Substitutions in an antibody Fv against a bacterial GRAM domain-containing protein

The target is a bacterial GRAM domain-containing protein: MESNRLKESTATIQNGVARADGKLCVTESHIHFEPYNKEFGLGPYELERKTVSKVEKCWGKGGGILPITSEAIKITLIDGTEYQFILANPEEWISLLGK

The starting Fv, with heavy chain (HC) and light chain (LC) each numbered sequentially, is: VH: QVQLVQSGAEVKKPGASVKVSCKAFGYNFTSYLIHWVRQAPGQGLEWVGWIAPRVGITNYAQKFQGRVTMTRDTSISTAYMELSRLRSDDTAVYYCARFKTSFNSYYDSWGQGTMVTVSS VL: DIQMTQSPSSVSASVGDRVTIACQASQYIYINLNWYQQRPGKAPQLLIYKASNLKSGVPSRFSGSGSGTDFTLTINSLQPEDFATYYCQQHNLAPYTFGGGTKLEIK

Here is the predicted structure of the unmutated complex.
């Protein structure tokens, strides 16, 4: 990585029933998710931090059968697009991205 | 059918202001950004800024900061760009374009362009 | 701001030729680069997104490559309808700057 990394971790993106493991990284300007296996079509994503409107804890995937872990965050962009990541220490991520 | 329809050509004098509109059809207006891009006659494309209609947040190129204001009226699915203290080098075609901040980050629909001519 | 240097500024070529257009970013932009085609009197249209992905409906004679700072657009077997101006644009960090454009003229 050529960028100055502020935080990185393994993470699992979830979108409905679809999941992909990968690396989540935050710089001063971007949030980057690089999936280990690109064939799932869940990444890579590069999100400009300036376009993030909200970051909050989530309970795994919303809906139906319900929460499987409290160790997840939901990132909402200014156009309403959402990304959900299962990861360690969600409060640290929320503190970093919410400011 | 996704479509962006812009207001008509404008002729202005130096020092005046212009407000260009961009009306969206065929999609949920608040689910995409609207970018504004201009092109002076015989010149290349220049990014002016964007507005996020969902939340009303804007981002302007530094060159235009203080002179451009981007707004929207979600009740009529319309974005606006106003440029003040016009100069002759503001003569250009002004385009609006639809942009998603997630996957496939590109302009997938453009307005037809609005010619703004600034002359004495 | 990220400066986008596009070359050449113009090129004349014959039908059937292979044309390559280069775009260089002043900062690392990963693959966050798009290519647009603009025909005279019309708004630009997307050709390539994320450096190498062909937009649906765009002829396969167009291709893009590169990552980081150096990118190319290639047109194989040039056709008369390819007479246009081509622009790269980075979408890595606002302001989302364009290259200066390449005017393609067919001999």
């Amino acid at each position: 990585m050529e960028s100055n990394r502020l935080k990185e971790s393994t993470a699992t993106i979830q979108n409905g029933v679809a999941r992909a493991d990968g690396k989540l990284c935050v710089t001063e300007s971007h949030i980057h998710f690089e999936p280990y296996n690109k064939e799932f079509g869940l990444g890579p994503y590069e999100l400009e931090r300036k376009t993030v409107s909200k970051v909050e804890k989530c309970w795994g995937k919303g809906g139906g059968i319900l929460p499987i872990t409290s160790e997840a965050i939901k990132i909402t962009l200014i156009d309403g697009t959402e990304y959900q990541f299962i990861l360690a220490n969600p409060e640290e991520w929320i503190s970093l991205l919410g400011k | 059918q996704v479509q962006l329809v812009q207001s008509g050509a404008e002729v202005k004098k130096p020092g005046a202001s212009v407000k260009v509109s961009c009306k969206a059809f065929g999609y949920n207006f608040t689910s995409y950004l609207i970018h504004w891009v201009r092109q002076a006659p015989g010149q290349g494309l220049e990014w002016v800024g964007w507005i996020a209609p969902r939340v009303g947040i804007t981002n302007y190129a530094q060159k235009f900061q203080g002179r451009v204001t981007m707004t929207r009226d979600t009740s009529i699915s319309t974005a606006y760009m106003e440029l003040s203290r016009l100069r002759s080098d503001d003569t250009a075609v002004y385009y609006c374009a639809r942009f998603k901040t997630s996957f496939n980050s590109y302009y997938d629909s453009w307005g037809q362009g609005t010619m703004v001519t600034v002359s004495s | 701001d990220i400066q986008m240097t596009q070359s050449p500024s113009s090129v004349s070529a014959s039908v059937g030729d292979r044309v390559t257009i280069a775009c260089q970013a002043s900062q690392y932009i990963y693959i966050n680069l798009n290519w647009y085609q603009q025909r005279p009197g019309k708004a630009p249209q997307l050709l390539i997104y994320k450096a190498s992905n062909l937009k649906s409906g765009v002829p396969s004679r167009f291709s893009g490559s590169g990552s980081g700072t150096d990118f190319t657009l290639t047109i194989n077997s040039l056709q008369p309808e390819d007479f246009a101006t081509y622009y790269c644009q980075q979408h890595n960090l606002a302001p989302y700057t364009f290259g200066g454009g390449t005017k393609l003229e067919i001999k």

None of these antibodies has been made or assayed, so every structure and binding effect described here is a prediction.

1. Q: With the starting Fv as the template, what do HC N59Y, HC T101N and LC N32D do together? A: Predicted affinity falls. In the template, HC T101 in CDR-H3 packs against target D79 and hydrogen-bonds to it, while HC N59 and LC N32 only graze target K50 and E46, respectively. The variant has no reliable pose, and no single substitution can be blamed.

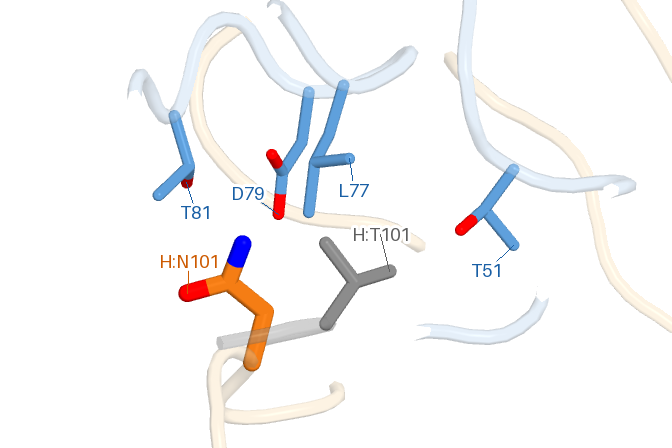
HC T101N is overlaid on the template's pose near target T51, L77, D79 and T81, with the old side chain gray, the new one orange and target residues blue. Each close-up shows one of several predicted models, with close polar atoms joined by dashes; some don't hold up in repeat predictions, and the text doesn't count them.

2. Q: How do HC Y32F, LC K50M and LC A94N fare? A: The combination is inferior by the score. LC A94 in CDR-L3 makes a backbone hydrogen bond to target E48, whereas HC Y32 merely brushes target D79, and LC K50 target P44. A larger side chain might disturb that backbone bond, but the variant's placement is too uncertain to tell.

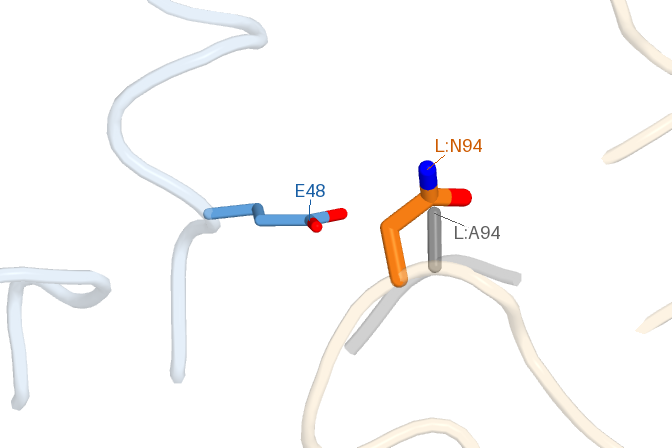
LC A94N is overlaid on the template's pose beside target E48.

3. Q: What follows from HC S31D, HC K100N and LC L93R? A: Predicted binding is weaker. HC K100 in CDR-H3 forms a salt bridge with target D79, which HC S31 lightly touches, and LC L93 rests against target H30 and E48. Removing a positive charge and adding a negative one near that aspartate is plausibly unfavorable, though no dependable pose emerges and the three effects cannot be separated.

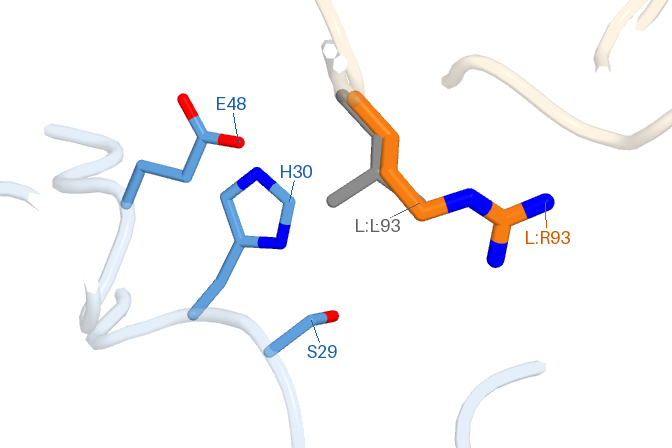
LC L93R is overlaid on the template's pose near target S29, H30 and E48.

4. Q: What about HC K100R alone? A: The predicted effect is negative. The lysine packs against target D79, pairs with its charge and hydrogen-bonds to target T81. Arginine keeps the charge, yet the variant cannot be placed with confidence, suggesting that the size and shape of the charged group matter too.

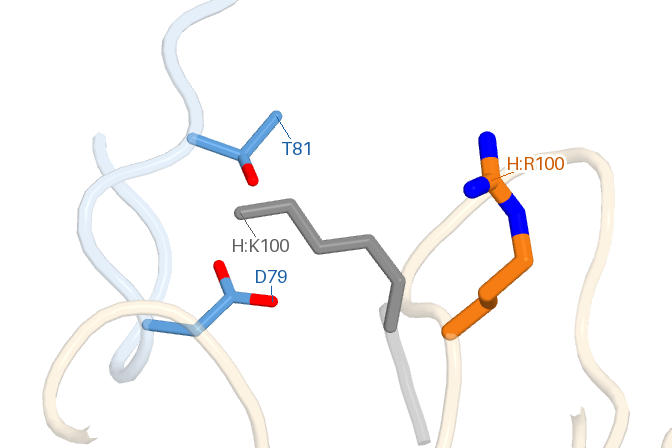
HC K100R is overlaid on the template's pose beside target D79 and T81.

5. Q: What happens with HC V55F, HC K100L and LC Y28M? A: Predicted affinity falls, and the starting Fv remains the template. HC V55 in CDR-H2 lies against target I78, and LC Y28 has no steady partner. The new contacts are uncertain. Leucine cannot form the salt bridge to target D79, but the other substitutions may share responsibility.

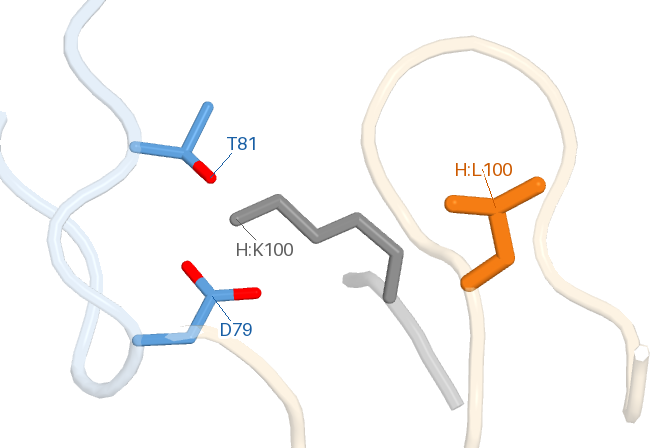
HC K100L is overlaid on the template's pose beside target D79 and T81.

6. Q: Where do HC S31N, HC S102G and HC F103H lead? A: Predicted affinity rises sharply, and this variant becomes the template. In CDR-H3, HC H103 keeps the phenylalanine's packing against target Y45 and adds a backbone hydrogen bond to target Y83. HC G102 skims target L47, L77 and Y83, where serine skimmed T81 and Y83. HC N31, like its predecessor, only brushes target D79. Elsewhere, HC T101 gains packing against target L77, and hydrogen bonds appear from HC R54 to the target D79 backbone and from LC Y30 to target H32. CDR-H3 may be seating better, though this step isolates no substitution.

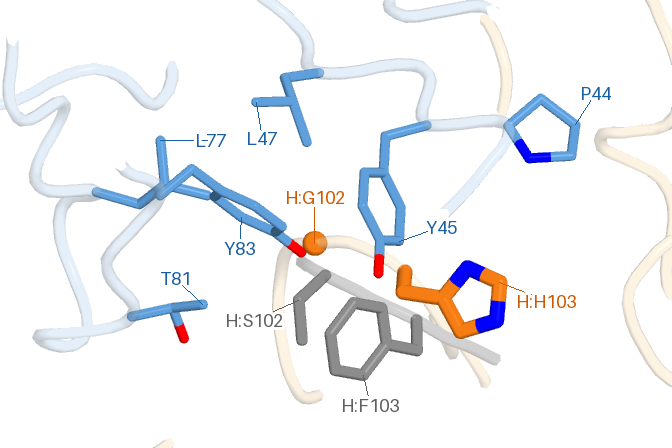
HC F103H and HC S102G are shown with target P44, Y45, L47, L77, T81 and Y83.

7. Q: What does LC N92S do in CDR-L3? A: Predicted binding is essentially unchanged, so the template keeps asparagine. Both residues make a backbone hydrogen bond to target H30, which may explain the tolerance. The bond from LC Y30 to target H32 disappears without evident cost.

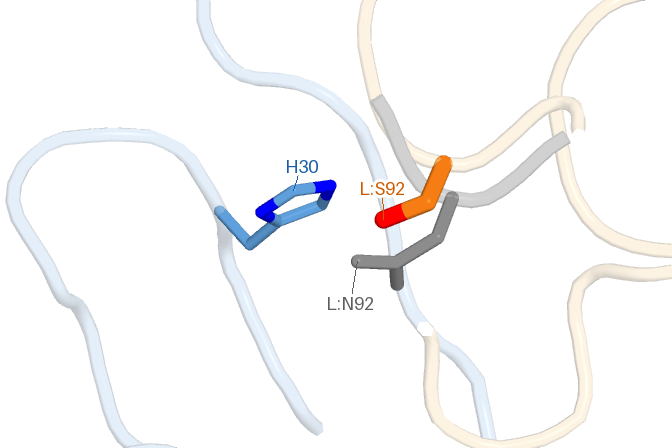
LC N92S is shown with target H30.

8. Q: How does HC T101G fare in CDR-H3? A: Predicted binding is far weaker. Threonine packs against target T51, L77 and D79, hydrogen-bonds to target D79 and T81, and also bonds to that aspartate through the backbone. The glycine variant yields no trustworthy pose. Removing the side chain probably leaves a gap in the packing and may loosen the loop.

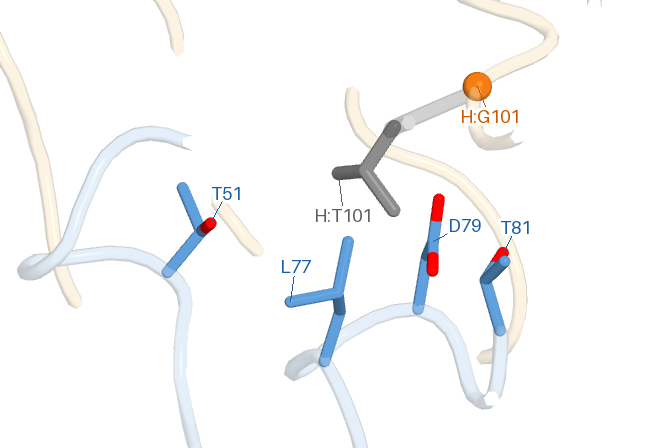
HC T101G is shown with target T51, L77, D79 and T81.

9. Q: What comes of HC I57E in CDR-H2? A: The variant is superior by the score and becomes the template. Isoleucine has no steady contact, whereas glutamate forms a salt bridge with target K99. This charge pairing plausibly accounts for the gain, even though HC R54 loses its hydrogen bond to the target D79 backbone.

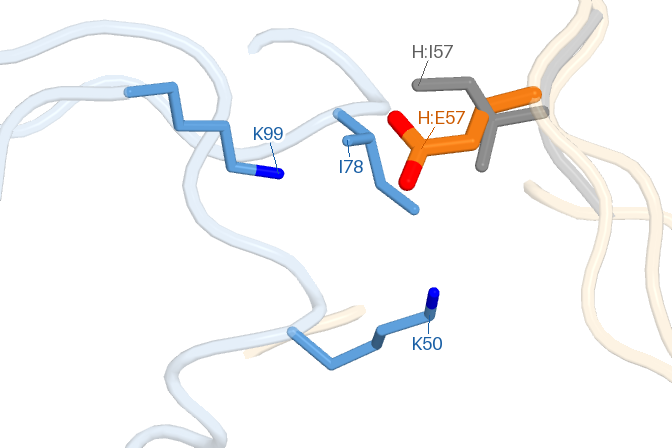
HC I57E is shown with target K50, I78 and K99.

10. Q: What is the effect of LC N92V? A: Predicted affinity falls. The backbone bond to target H30 survives, and LC N32 gains a hydrogen bond to target E46. However, LC Y30 stops packing against that glutamate, and the salt bridges from HC E57 to target K99 and HC K100 to target D79 are lost. Unlike polar asparagine or serine, valine branches next to the backbone and may shift how the whole Fv sits.

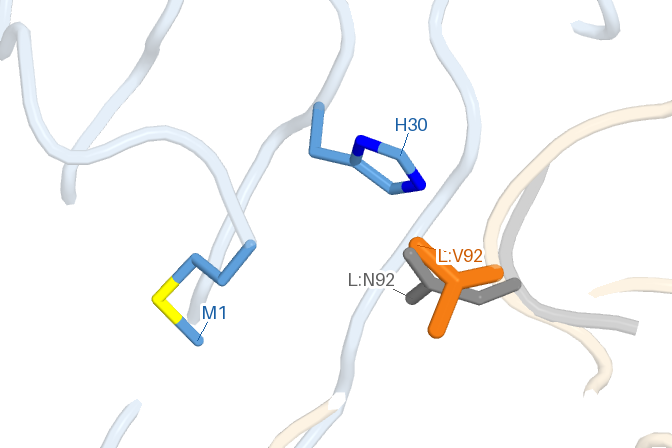
LC N92V is shown with target M1 and H30.

11. Q: What happens when HC G102S restores the starting serine? A: The predicted effect is negative, so glycine stays. Light contact with target L47, L77 and Y83 reverts to T81 and Y83. HC L33 gains packing against target D79 and LC N32 a hydrogen bond to target E46, so the contacts hardly explain the loss. This reversal isolates a benefit of glycine, perhaps its small size or backbone freedom.

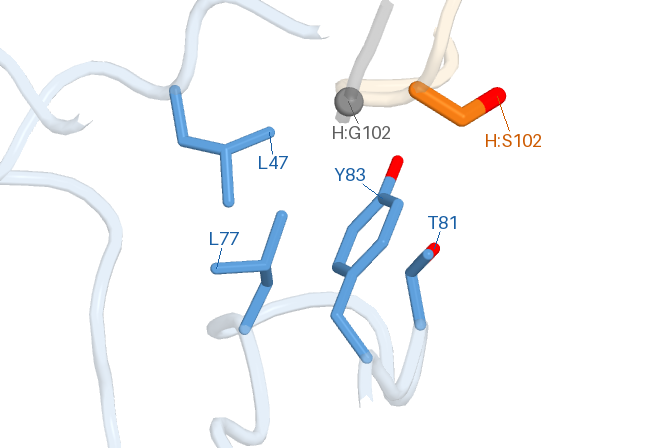
HC G102S is shown with target L47, L77, T81 and Y83.

12. Q: How does HC R54Y in CDR-H2 compare with the template? A: It is inferior by the score. Tyrosine keeps arginine's packing against target D79 and G80 and adds target I78, while HC N59 loses packing against target K50. A positive charge near the aspartate may be worth more than the ring's extra contact.

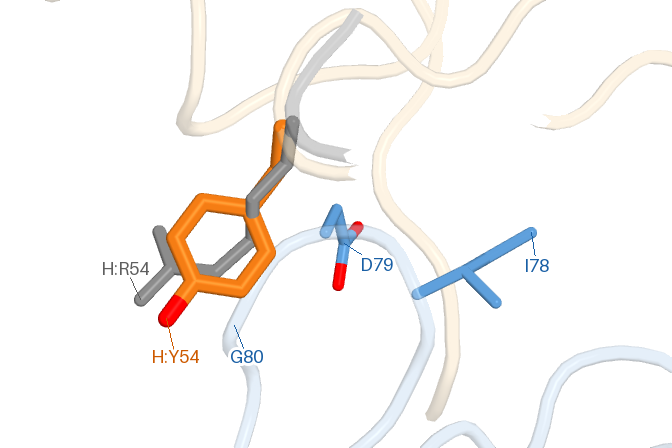
HC R54Y is shown with target I78, D79 and G80.

13. Q: And HC V55D, one position along? A: Predicted affinity falls steeply. Valine meets target I78 in a nonpolar contact, and the aspartate variant has no convincing pose. Placing a carboxylate against isoleucine probably costs hydration without offering a partner, and nearby target D79 may repel it.

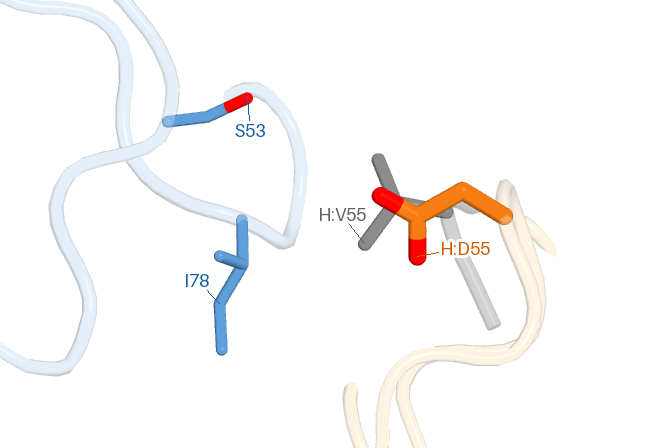
HC V55D is overlaid on the template's pose near target S53 and I78.

14. Q: What does HC T101L do? A: Predicted binding is stronger, and leucine enters the template. It retains the packing against target T51, L77 and D79 and the backbone bond to that aspartate, while giving up threonine's side-chain hydrogen bonds. Taken with the glycine result, this suggests that nonpolar filling matters more here than a hydroxyl. The asparagine result in step 1 fits, although other substitutions accompany it.

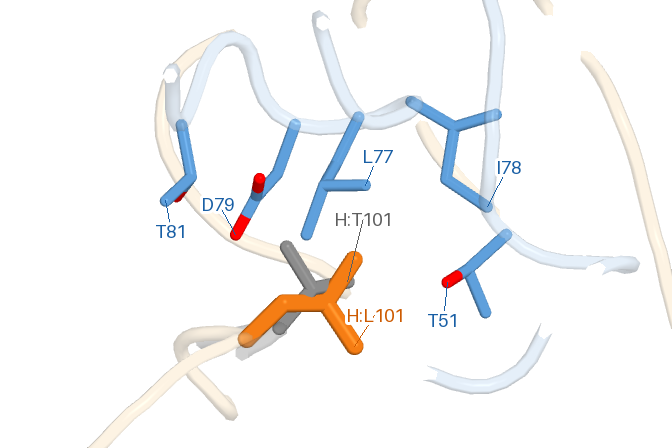
HC T101L is shown with target T51, L77, I78, D79 and T81.

15. Q: What follows from LC Y30V in CDR-L1? A: Predicted affinity holds about level, and the template keeps tyrosine. The ring lies against target E2, H32 and E46, whereas valine only just reaches target E46. That packing apparently contributes little, for reasons the contacts do not reveal.

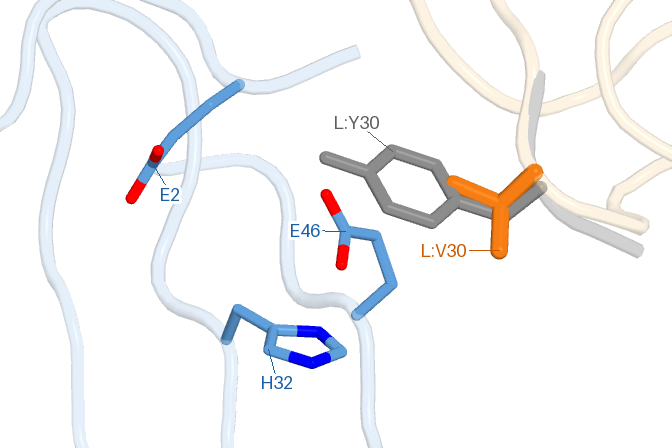
LC Y30V is shown with target E2, H32 and E46.

The best design in the series carries HC S31N, I57E, T101L, S102G and F103H with an unchanged LC, and its predicted binding is far stronger than that of the starting Fv: VH: QVQLVQSGAEVKKPGASVKVSCKAFGYNFTNYLIHWVRQAPGQGLEWVGWIAPRVGETNYAQKFQGRVTMTRDTSISTAYMELSRLRSDDTAVYYCARFKLGHNSYYDSWGQGTMVTVSS VL: DIQMTQSPSSVSASVGDRVTIACQASQYIYINLNWYQQRPGKAPQLLIYKASNLKSGVPSRFSGSGSGTDFTLTINSLQPEDFATYYCQQHNLAPYTFGGGTKLEIK

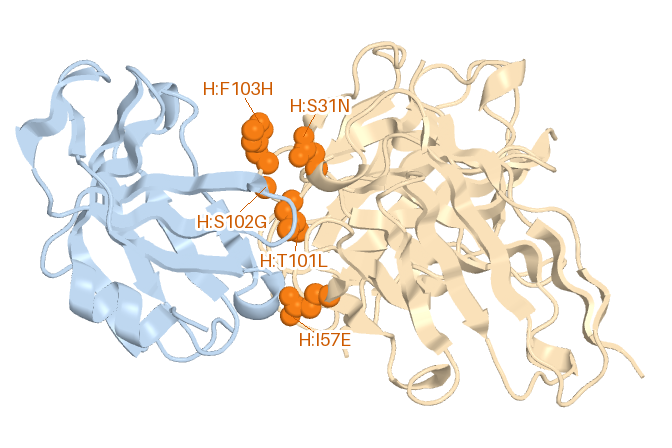
The whole final complex is shown with the target pale blue, the binder pale orange and side chains that differ from the start as orange spheres.

What, then, does this target want? The predictions favor a binder built around the target's L77 to T81 stretch. In the confidently modelled final interface, nonpolar HC L33, W50, A52 and V55 surround target I78, while positive HC R54 and K100 meet target D79, with lysine preferred over arginine at HC 100. CDR-H3 does best with leucine at HC 101 and glycine at HC 102. Glutamate is favored at HC 57, although its bridge to target K99 is not among the final model's main contacts. HC N31 and H103 are never assessed alone.

On the light chain, LC N92, L93, A94 and Y96 hold target H30 and E48 through packing and hydrogen bonds, some from the backbone. A small polar residue suits LC 92, and LC 30 tolerates losing its ring. The predictions most strongly disfavor aspartate at HC 55 and glycine at HC 101, and they also count against tyrosine at HC 54, serine at HC 102 and valine at LC 92.